# A nanobody against a Bacteroidota acyl-CoA thioesterase

Target, an acyl-CoA thioesterase from Bacteroidota: MDQFASQGIGPILFREELIYHREVRLDEYVSVKIVLTKFNLANARFSFRHDVYKEDDVKAATVNVDGAWLDIKARKLVNIPEEWYVFMQHVPKADDYEEFDAL

Starting nanobody, numbered sequentially along the chain: QVQLQESGGGLVQAGGSLRLSCAASAAILSNFVVGWYRQAPGKERAAAAAANNEGGTSAADSVKGRFTISRDNAKNTVYLQMNSLKPEDTAVYYCAAMDLLDPWGPYWGQGTQVTVSS

The predicted pose of the binder on its target:
């Protein structure tokens, strides 16, 4: 069953960094841009950047996260299945994106 | 839980067209990478087309120019337009989506059969 693969593997974050650049009031509209900043092909470790923008393209906040995938039953970090790499290939990349292939 | 439901499969003659639909529930796909995969008899499931959340799309070489992935965020639906169908396009087609904000791995639909007769 194709649903089997997604049920056994989930993300775990090692680091989350929130950086405020500008005030965002409660009633403001914001948009979020998400890009991959690092990816290791050998173990599927990842880093994402979320940039939060106010109107007029003003960056208000940045959230950086680092993580990996966990086999939930075994409680071990694992590589992702090969068919998931198509999704990672299509994640938008940062201008400073770094790709590794090494343990 | 995000649920994906495919529709639009069926029997079609070579040279014909079909449009597959994938409706999502329990989540909004606007920040997902989405894709269509297919599995022909006796073969491994392989990506046919994919789209990111910023308008980037791709298609496998075997279907490039014939298959187009698109999405309608207002309907929370992903489409695969398949033109100039060939018998080798016969497969079960699966919709898949991965949440960029919470990457628990891709969610998969149950699949829809497409059969192309010669």
């Amino acid at each position: 069953m194709d649903q089997f693969a997604s049920q056994g593997i989930g993300p775990i974050l090692f680091r989350e960094e929130l950086i405020y650049h500008r005030e965002v009031r409660l009633d403001e509209y914001v948009s979020v841009k998400i890009v991959l900043t690092k990816f290791n092909l050998a173990n599927a470790r990842f880093s994402f950047r979320h940039d939060v923008y106010k109107e007029d393209d003003v960056k208000a906040a940045t959230v950086n996260v680092d993580g990996a995938w966990l086999d939930i039953k075994a409680r071990k970090l694992v590589n992702i299945p090969e068919e998931w790499y198509v999704f990672m290939q299509h994640v938008p990349k940062a201008d400073d994106y770094e790709e590794f292939d090494a343990l | 839980q995000v649920q994906l439901q495919e529709s639009g499969g069926g029997l079609v003659q070579a040279g014909g067209s079909l449009r597959l639909s994938c409706a999502a529930s329990a989540a909004i796909l606007s920040n997902f990478v989405v894709g269509w995969y297919r599995q022909a008899p006796g073969k491994e499931r392989a990506a046919a087309a994919a789209a990111n959340n910023e308008g980037g799309t791709s298609a496998a070489d075997s279907v490039k120019g014939r298959f187009t992935i698109s999405r309608d965020n207002a309907k929370n639906t992903v489409y695969l337009q398949m033109n100039s169908l060939k018998p080798e396009d016969t497969a079960v087609y699966y919709c898949a989506a991965m949440d960029l904000l919470d990457p628990w791995g891709p969610y998969w639909g149950q699949g829809t059969q497409v059969t192309v007769s010669s």

All structures and effects described here were computed by a prediction model, and real binding may differ.

## The CDR loops along the target's helix and strands

The first mutant was V34→L/W104→V/G105→E. In CDR1, V34 had grazed target F87; in CDR3, W104 had rested on target G10 and P11, and G105 had brushed target W69 and W84. Predicted affinity decreased sharply. The model could not place the mutant reliably. Losing the broad indole ring or crowding a charge into the glycine's place could each have hurt, but their effects could not be separated.

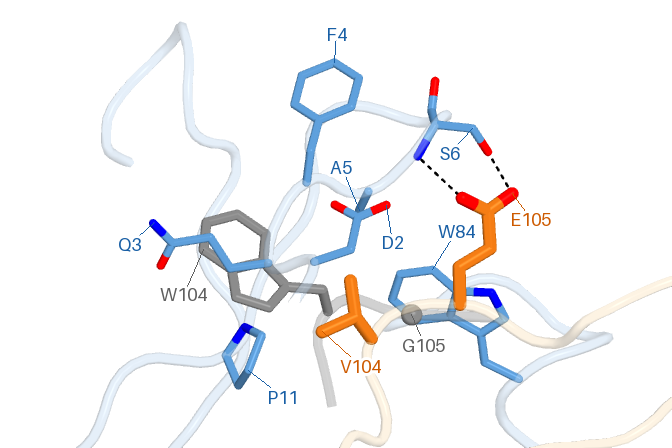
W104→V and G105→E near target A5, S6, P11 and W84, with old side chains gray, new ones orange and target residues blue. Only one of the repeated predictions is pictured each time, with dashes for its possible hydrogen bonds; the text follows the consensus of the predictions, so the two can differ.

N52→Y/A96→F put aromatic rings at two small positions. N52 in CDR2 had touched target H90 and hydrogen-bonded to its backbone, while A96 in CDR3 had sat against target F87. Computed binding went far down, and no trustworthy complex emerged. Either ring may have been too bulky so close to the target's helix.

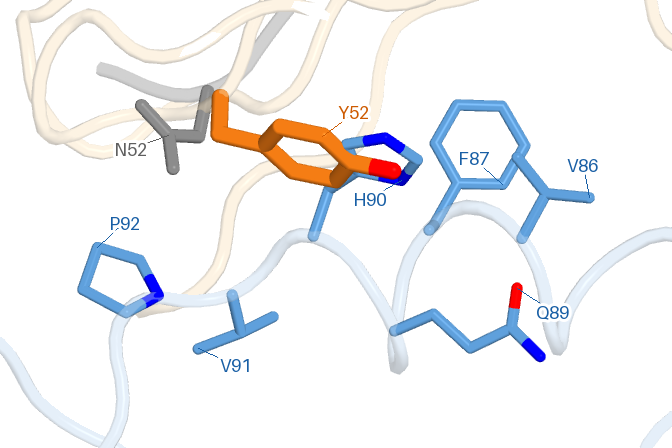
N52→Y, laid onto the earlier design's pose, near target F87, H90, V91 and P92.

In A97→V/P106→K, both substitutions lay in CDR3, where A97 had only skimmed target F87 and P106 had leaned on target W84 and F87. The result was a large decrease in predicted affinity, with the binding mode left uncertain. A flexible, charged lysine was plausibly a poor substitute for a compact ring against these aromatics, though the valine may have contributed.

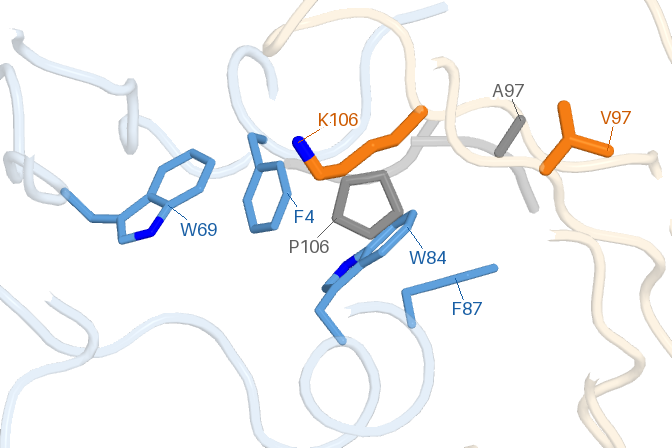
P106→K and A97→V near target W69, W84 and F87.

V33→L/L100→Y/L101→F enlarged a set of hydrophobic side chains. V33 in CDR1 had contacted target F87, H90 and V91. In CDR3, both leucines had touched target I34, and L100 had also reached V91. Computed binding went down steeply, and the model settled on no dependable arrangement. Together, the larger residues may have overfilled the available space.

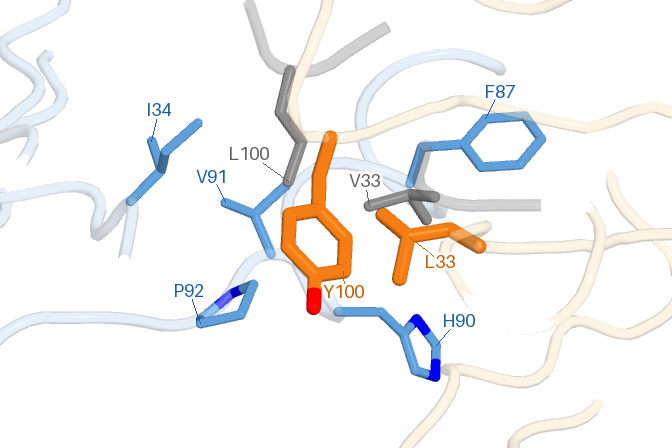
V33→L and L100→Y near target I34, F87, H90 and V91.

M98→F replaced a CDR3 methionine that had lain against target F87. Predicted affinity increased, making this the best design so far. The phenylalanine kept the F87 contact and also reached target W69 and M88. A flat, rigid ring probably filled this aromatic-lined space better than a flexible chain had.

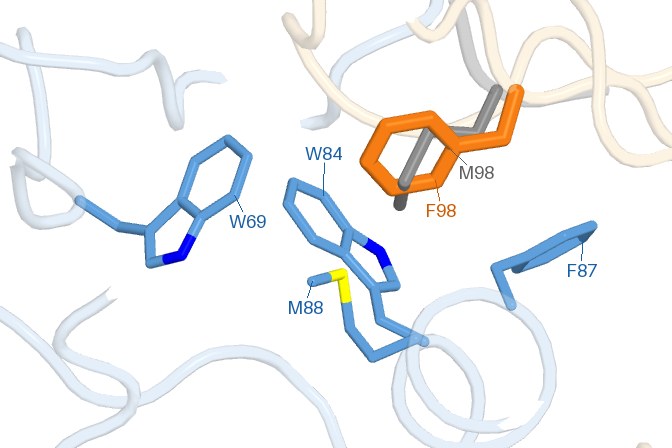
M98→F among target W69, W84, F87 and M88.

On the F98 background came N52→F/W104→Y/P106→T. N52 had hydrogen-bonded to the backbone of target H90 and touched H90 and P92. W104 had covered target G10, P11 and I72, and P106 had met W84 and F87. There was a large decrease in predicted affinity, and no credible docking. Phenylalanine could not supply the asparagine's side-chain hydrogen bond, but that was only one possible cause.

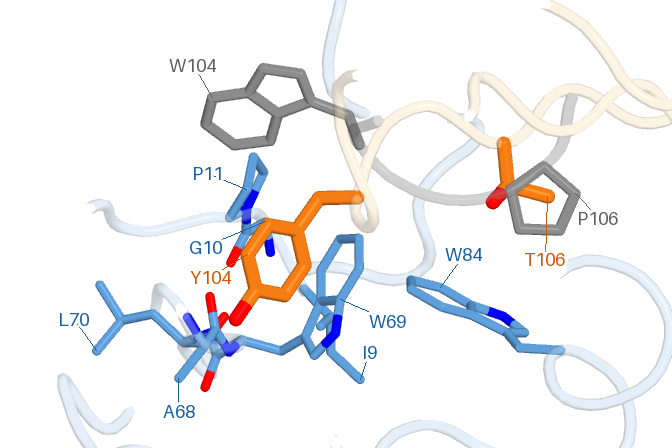
W104→Y and P106→T, laid onto the earlier design's pose, near target G10, P11, W69 and W84.

W104→Q changed only the tryptophan that had spanned target G10, P11 and I72. Computed binding went down. The glutamine merely brushed target I9 and W84, and binder N52 lost its packing against H90. Because target G10 has no side chain, a broad ring can lie close to the strand there, a fit that a slender polar residue probably could not reproduce.

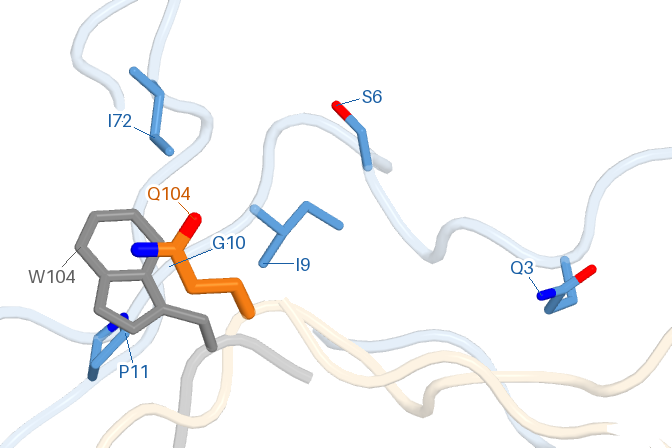
W104→Q near target I9, G10, P11 and I72.

N53→A/L100→N/P103→G altered a CDR2 residue that had grazed target P92, along with CDR3 residues that had contacted target I34 and V91 (L100) and P11 and W69 (P103). Predicted affinity decreased greatly, and the mutant had no reliable placement. Reduced nonpolar surface and a looser CDR3 were both plausible explanations.

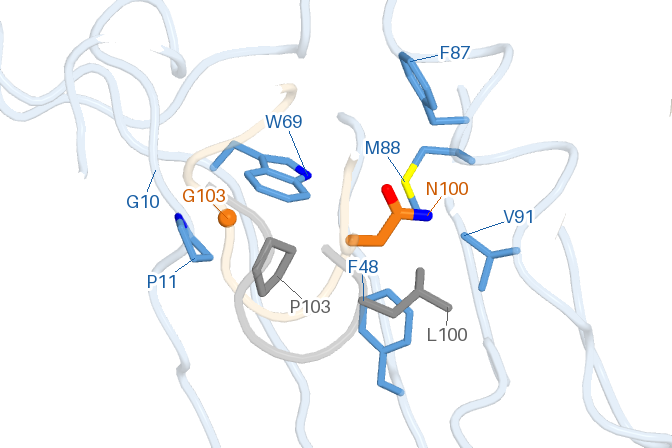
L100→N and P103→G, laid onto the earlier design's pose, near target P11, F48, W69 and V91.

## Around target H90 and P11

V33→I added one carbon to the CDR1 residue facing target F87, H90 and V91. Computed binding went up, and I33 joined F98 in the best design so far. The isoleucine kept F87 and H90 but not V91, and binder N31 gained a hydrogen bond to the backbone of target V32. Meanwhile, F98 lost target W69 and L100 lost I34. These mixed changes gave no clear explanation, though isoleucine may have fitted more snugly while keeping valine's branching near the backbone.

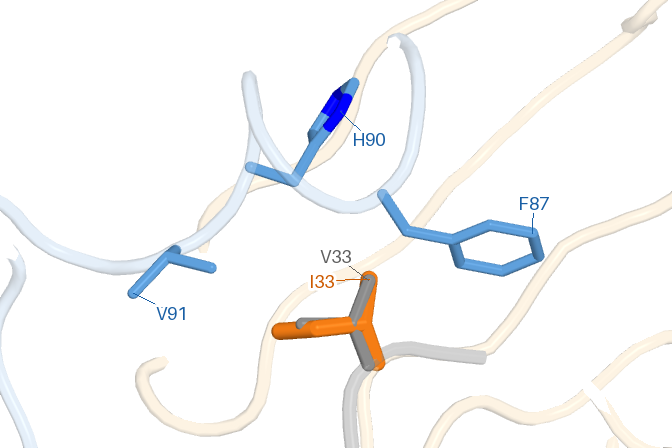
V33→I beside target F87, H90 and V91.

The next mutant was E54→D/G56→V/P103→L. In CDR2, E54 had touched target P92 and G56 had made no lasting contact; in CDR3, P103 had rested on target P11 and W69. Predicted affinity increased, and all three substitutions were carried forward. D54 and V56 only grazed target P92 and H90, respectively, and the N31 hydrogen bond disappeared. L103 kept the proline's partners, reached target F46 and F48, and hydrogen-bonded through its backbone to W69. Its deeper hydrophobic reach was an appealing explanation, but it was not tested alone.

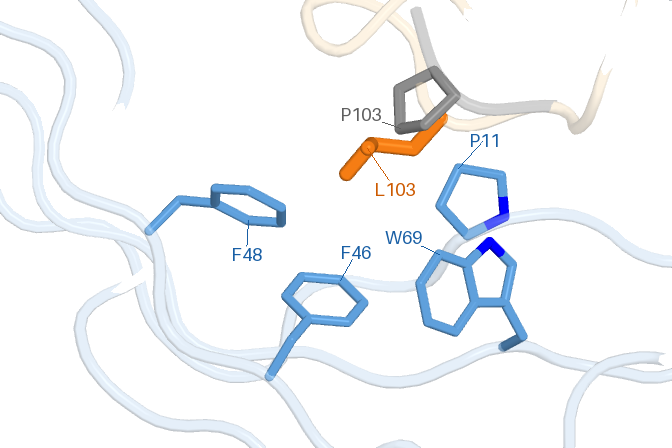
P103→L among target P11, F46, F48 and W69.

V56→T exchanged a methyl group for a hydroxyl on a residue that had just brushed target H90. Computed binding went down sharply. T56 made no persistent contact, and the nanobody shifted: I33 left target H90 for V91 and P92, and N52 also met P92. Framework residues Y37 and R45 lost their hydrogen bond and salt bridge to target E83. Those losses may account for the decrease, but the contacts did not show why so peripheral a change moved the binder.

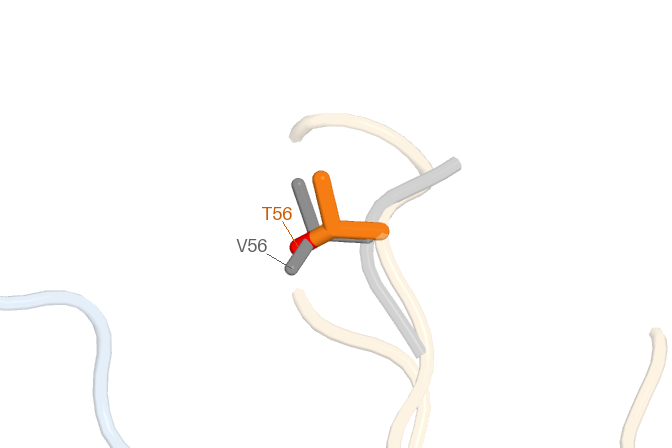
V56→T, with the old binder laid onto the new pose and no target residue close enough to be drawn.

## CDR3 between target W84 and the strands

G105→S gave a small polar side chain to a position that had lightly touched target W84. Predicted affinity decreased markedly. The serine pressed against W84 and L101 gained target V32, but L103 lost its backbone hydrogen bond to W69 and W104 lost target I9. The substitution may have disturbed the local shape of the loop and displaced its neighbors.

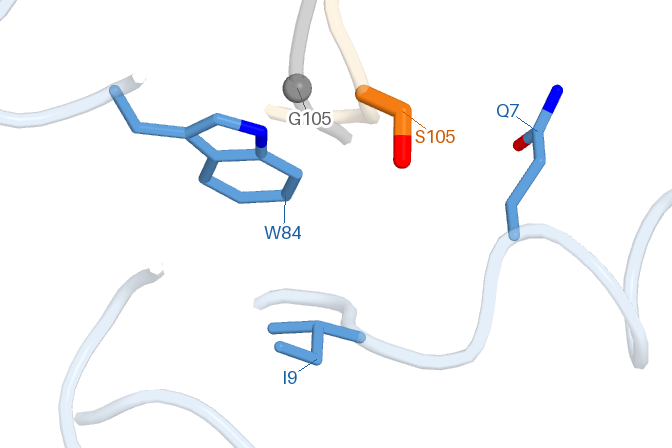
G105→S near target Q7, I9 and W84.

L103→Y replaced the leucine that had contacted target P11, F46, F48 and W69. Computed binding went down. Yet the tyrosine kept the backbone hydrogen bond to W69, extended to target L13, H50 and V65, and hydrogen-bonded to H50, while I33 regained V91. The added contacts did not explain the decrease; crowding or the cost of burying a hydroxyl may have outweighed them.

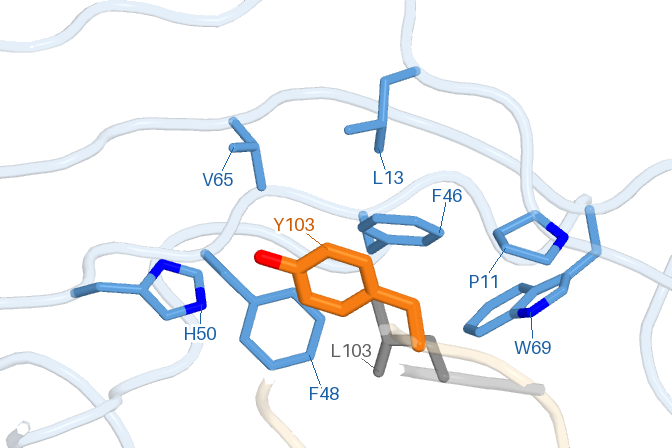
L103→Y among target P11, L13, F46, F48, H50, V65 and W69.

With G105→F, an aromatic ring replaced the glycine that had skimmed target W84. A large decrease in predicted affinity followed, and the model found no convincing complex. The loop probably could not accommodate the ring in its existing conformation.

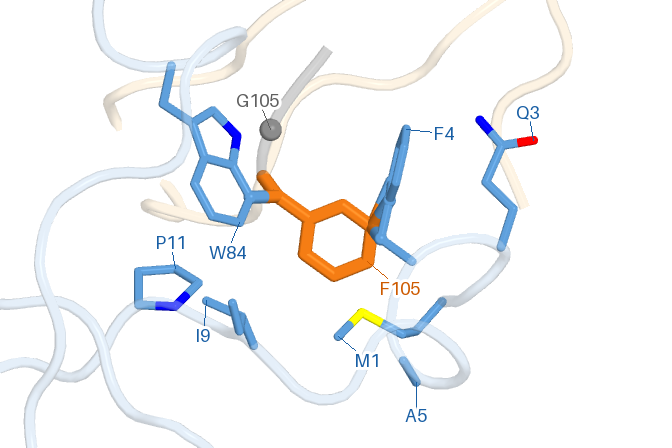
G105→F near target F4, A5, I9 and W84.

L101→S/P106→E changed CDR3 residues that had lain against target I34 and against W84 and F87, respectively. Computed binding went far down, leaving the mutant's position unresolved. Both substitutions put polar groups against hydrophobic surfaces, so either could have been responsible.

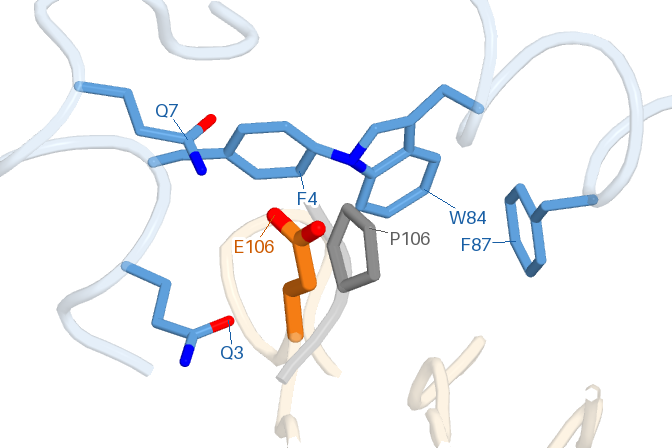
P106→E near target Q7, W84 and F87.

## The rim and the target's N-terminal end

I28→T/D102→T involved a CDR1 residue with no lasting target contact and a CDR3 residue that had grazed target P11. Predicted affinity increased, and both threonines entered the best design so far. Neither gained a contact. Elsewhere, I33 regained target V91 and F98 regained W69, while L103 lost both its packing and its hydrogen bond with W69, and W104 lost I9. Removing a charge beside a nonpolar patch may have helped, but the contacts did not settle the cause or which substitution mattered.

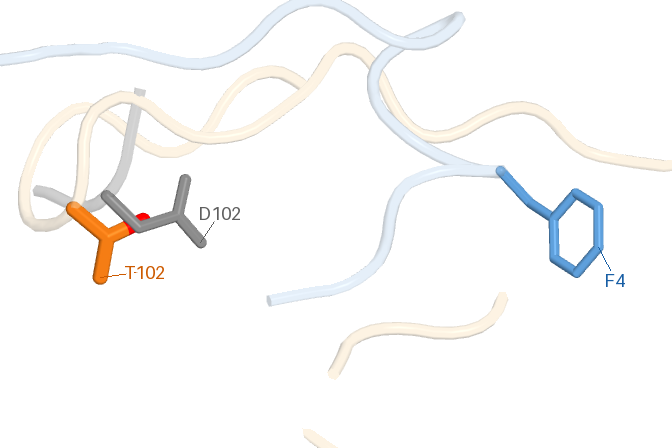
D102→T near target F4.

G105→P was made on this new background, where the glycine had brushed target A5, S6 and W84. Computed binding was essentially unchanged, and the glycine stayed. The proline sat against W84 and F98 gained target M88, but binder Y107 lost A5. Glycine and proline both commonly occupy turns, so their shared tolerance suggested that backbone shape mattered here, beyond side-chain size.

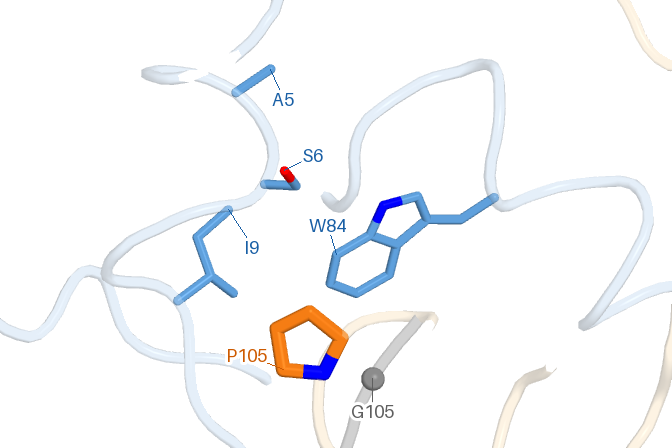
G105→P near target A5, S6, I9 and W84.

G105→W placed the largest side chain at that same lightly touching position beside target A5, S6 and W84. Predicted affinity decreased steeply. The tryptophan contacted target Q7, I9 and W84, while Y107 lost A5. As with serine and phenylalanine, a disturbed loop was a plausible cause, and the new contacts did not compensate.

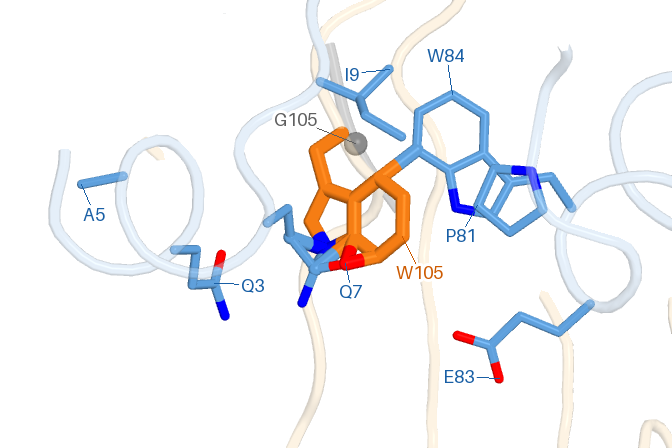
G105→W near target A5, Q7, I9 and W84.

N53→P/G105→P introduced prolines where N53 had grazed target P92 and G105 had brushed A5, S6 and W84. Computed binding held about level, and neither was kept. P53 made no lasting contact, while P105 met target Q7, I9 and W84. N31 gained target I34, F98 traded W69 for M88, L103 recovered its hydrogen bond to W69, and Y107 lost A5. The gains and losses may have roughly cancelled.

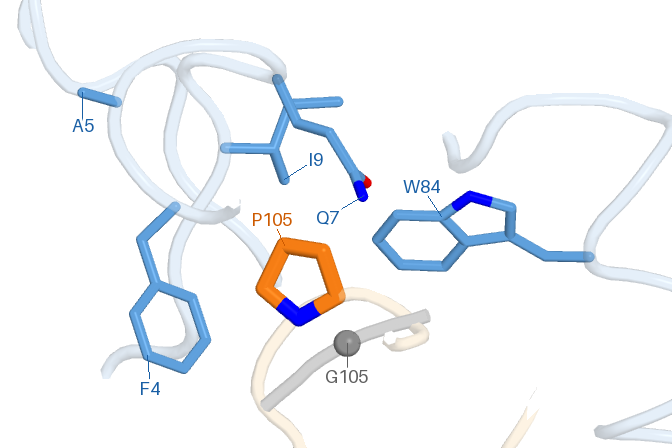
G105→P near target A5, Q7, I9 and W84.

## What the target wants from a binder

The best design overall carried I28→T/V33→I/E54→D/G56→V/M98→F/D102→T/P103→L. Its predicted affinity was far higher than that of the starting nanobody, and its interface was modelled with confidence.

Final nanobody: QVQLQESGGGLVQAGGSLRLSCAASAATLSNFIVGWYRQAPGKERAAAAAANNDGVTSAADSVKGRFTISRDNAKNTVYLQMNSLKPEDTAVYYCAAFDLLTLWGPYWGQGTQVTVSS

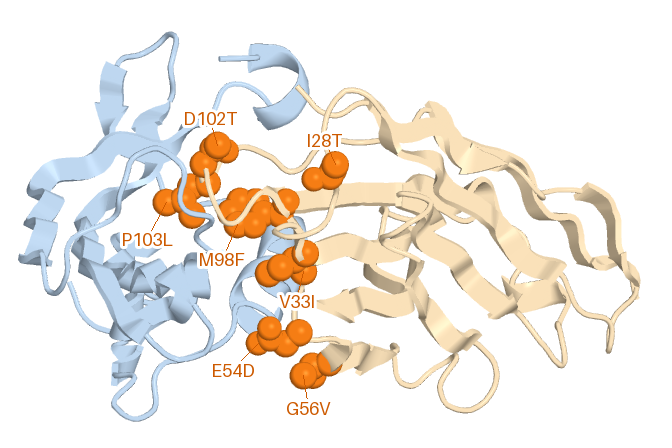
The whole final complex, with the target pale blue, the binder pale orange and side chains that differ from the start shown as orange spheres.

The predictions favored hydrophobic cover around target F87, supplied by binder I33, A96, F98 and P106. Single substitutions supported isoleucine over valine at 33 and phenylalanine over methionine at 98. Along the target's strands, they favored tryptophan over glutamine at binder 104, lying across G10 and P11, and leucine over tyrosine at 103, reaching F46 and F48. Binder L100 and L101 covered target V91 and I34.

Polar contacts complemented this core. Binder N52 and S58 hydrogen-bonded to target H90, framework Y37 and R45 held target E83, and W108 hydrogen-bonded to target Q7. None was changed alone, so their individual worth remained uncertain.

The predictions favored keeping valine rather than threonine at binder 56, and glycine at 105, where proline was tolerated but serine and large aromatics were not. Mutants with aromatics at 52, polar or aromatic replacements at 100 and 101, or polar or charged residues at 106 all had much weaker computed binding, though always with other substitutions present. Overall, the model favored well-fitted nonpolar side chains and a preserved CDR3 shape, and extra contacts alone did not ensure higher predicted affinity.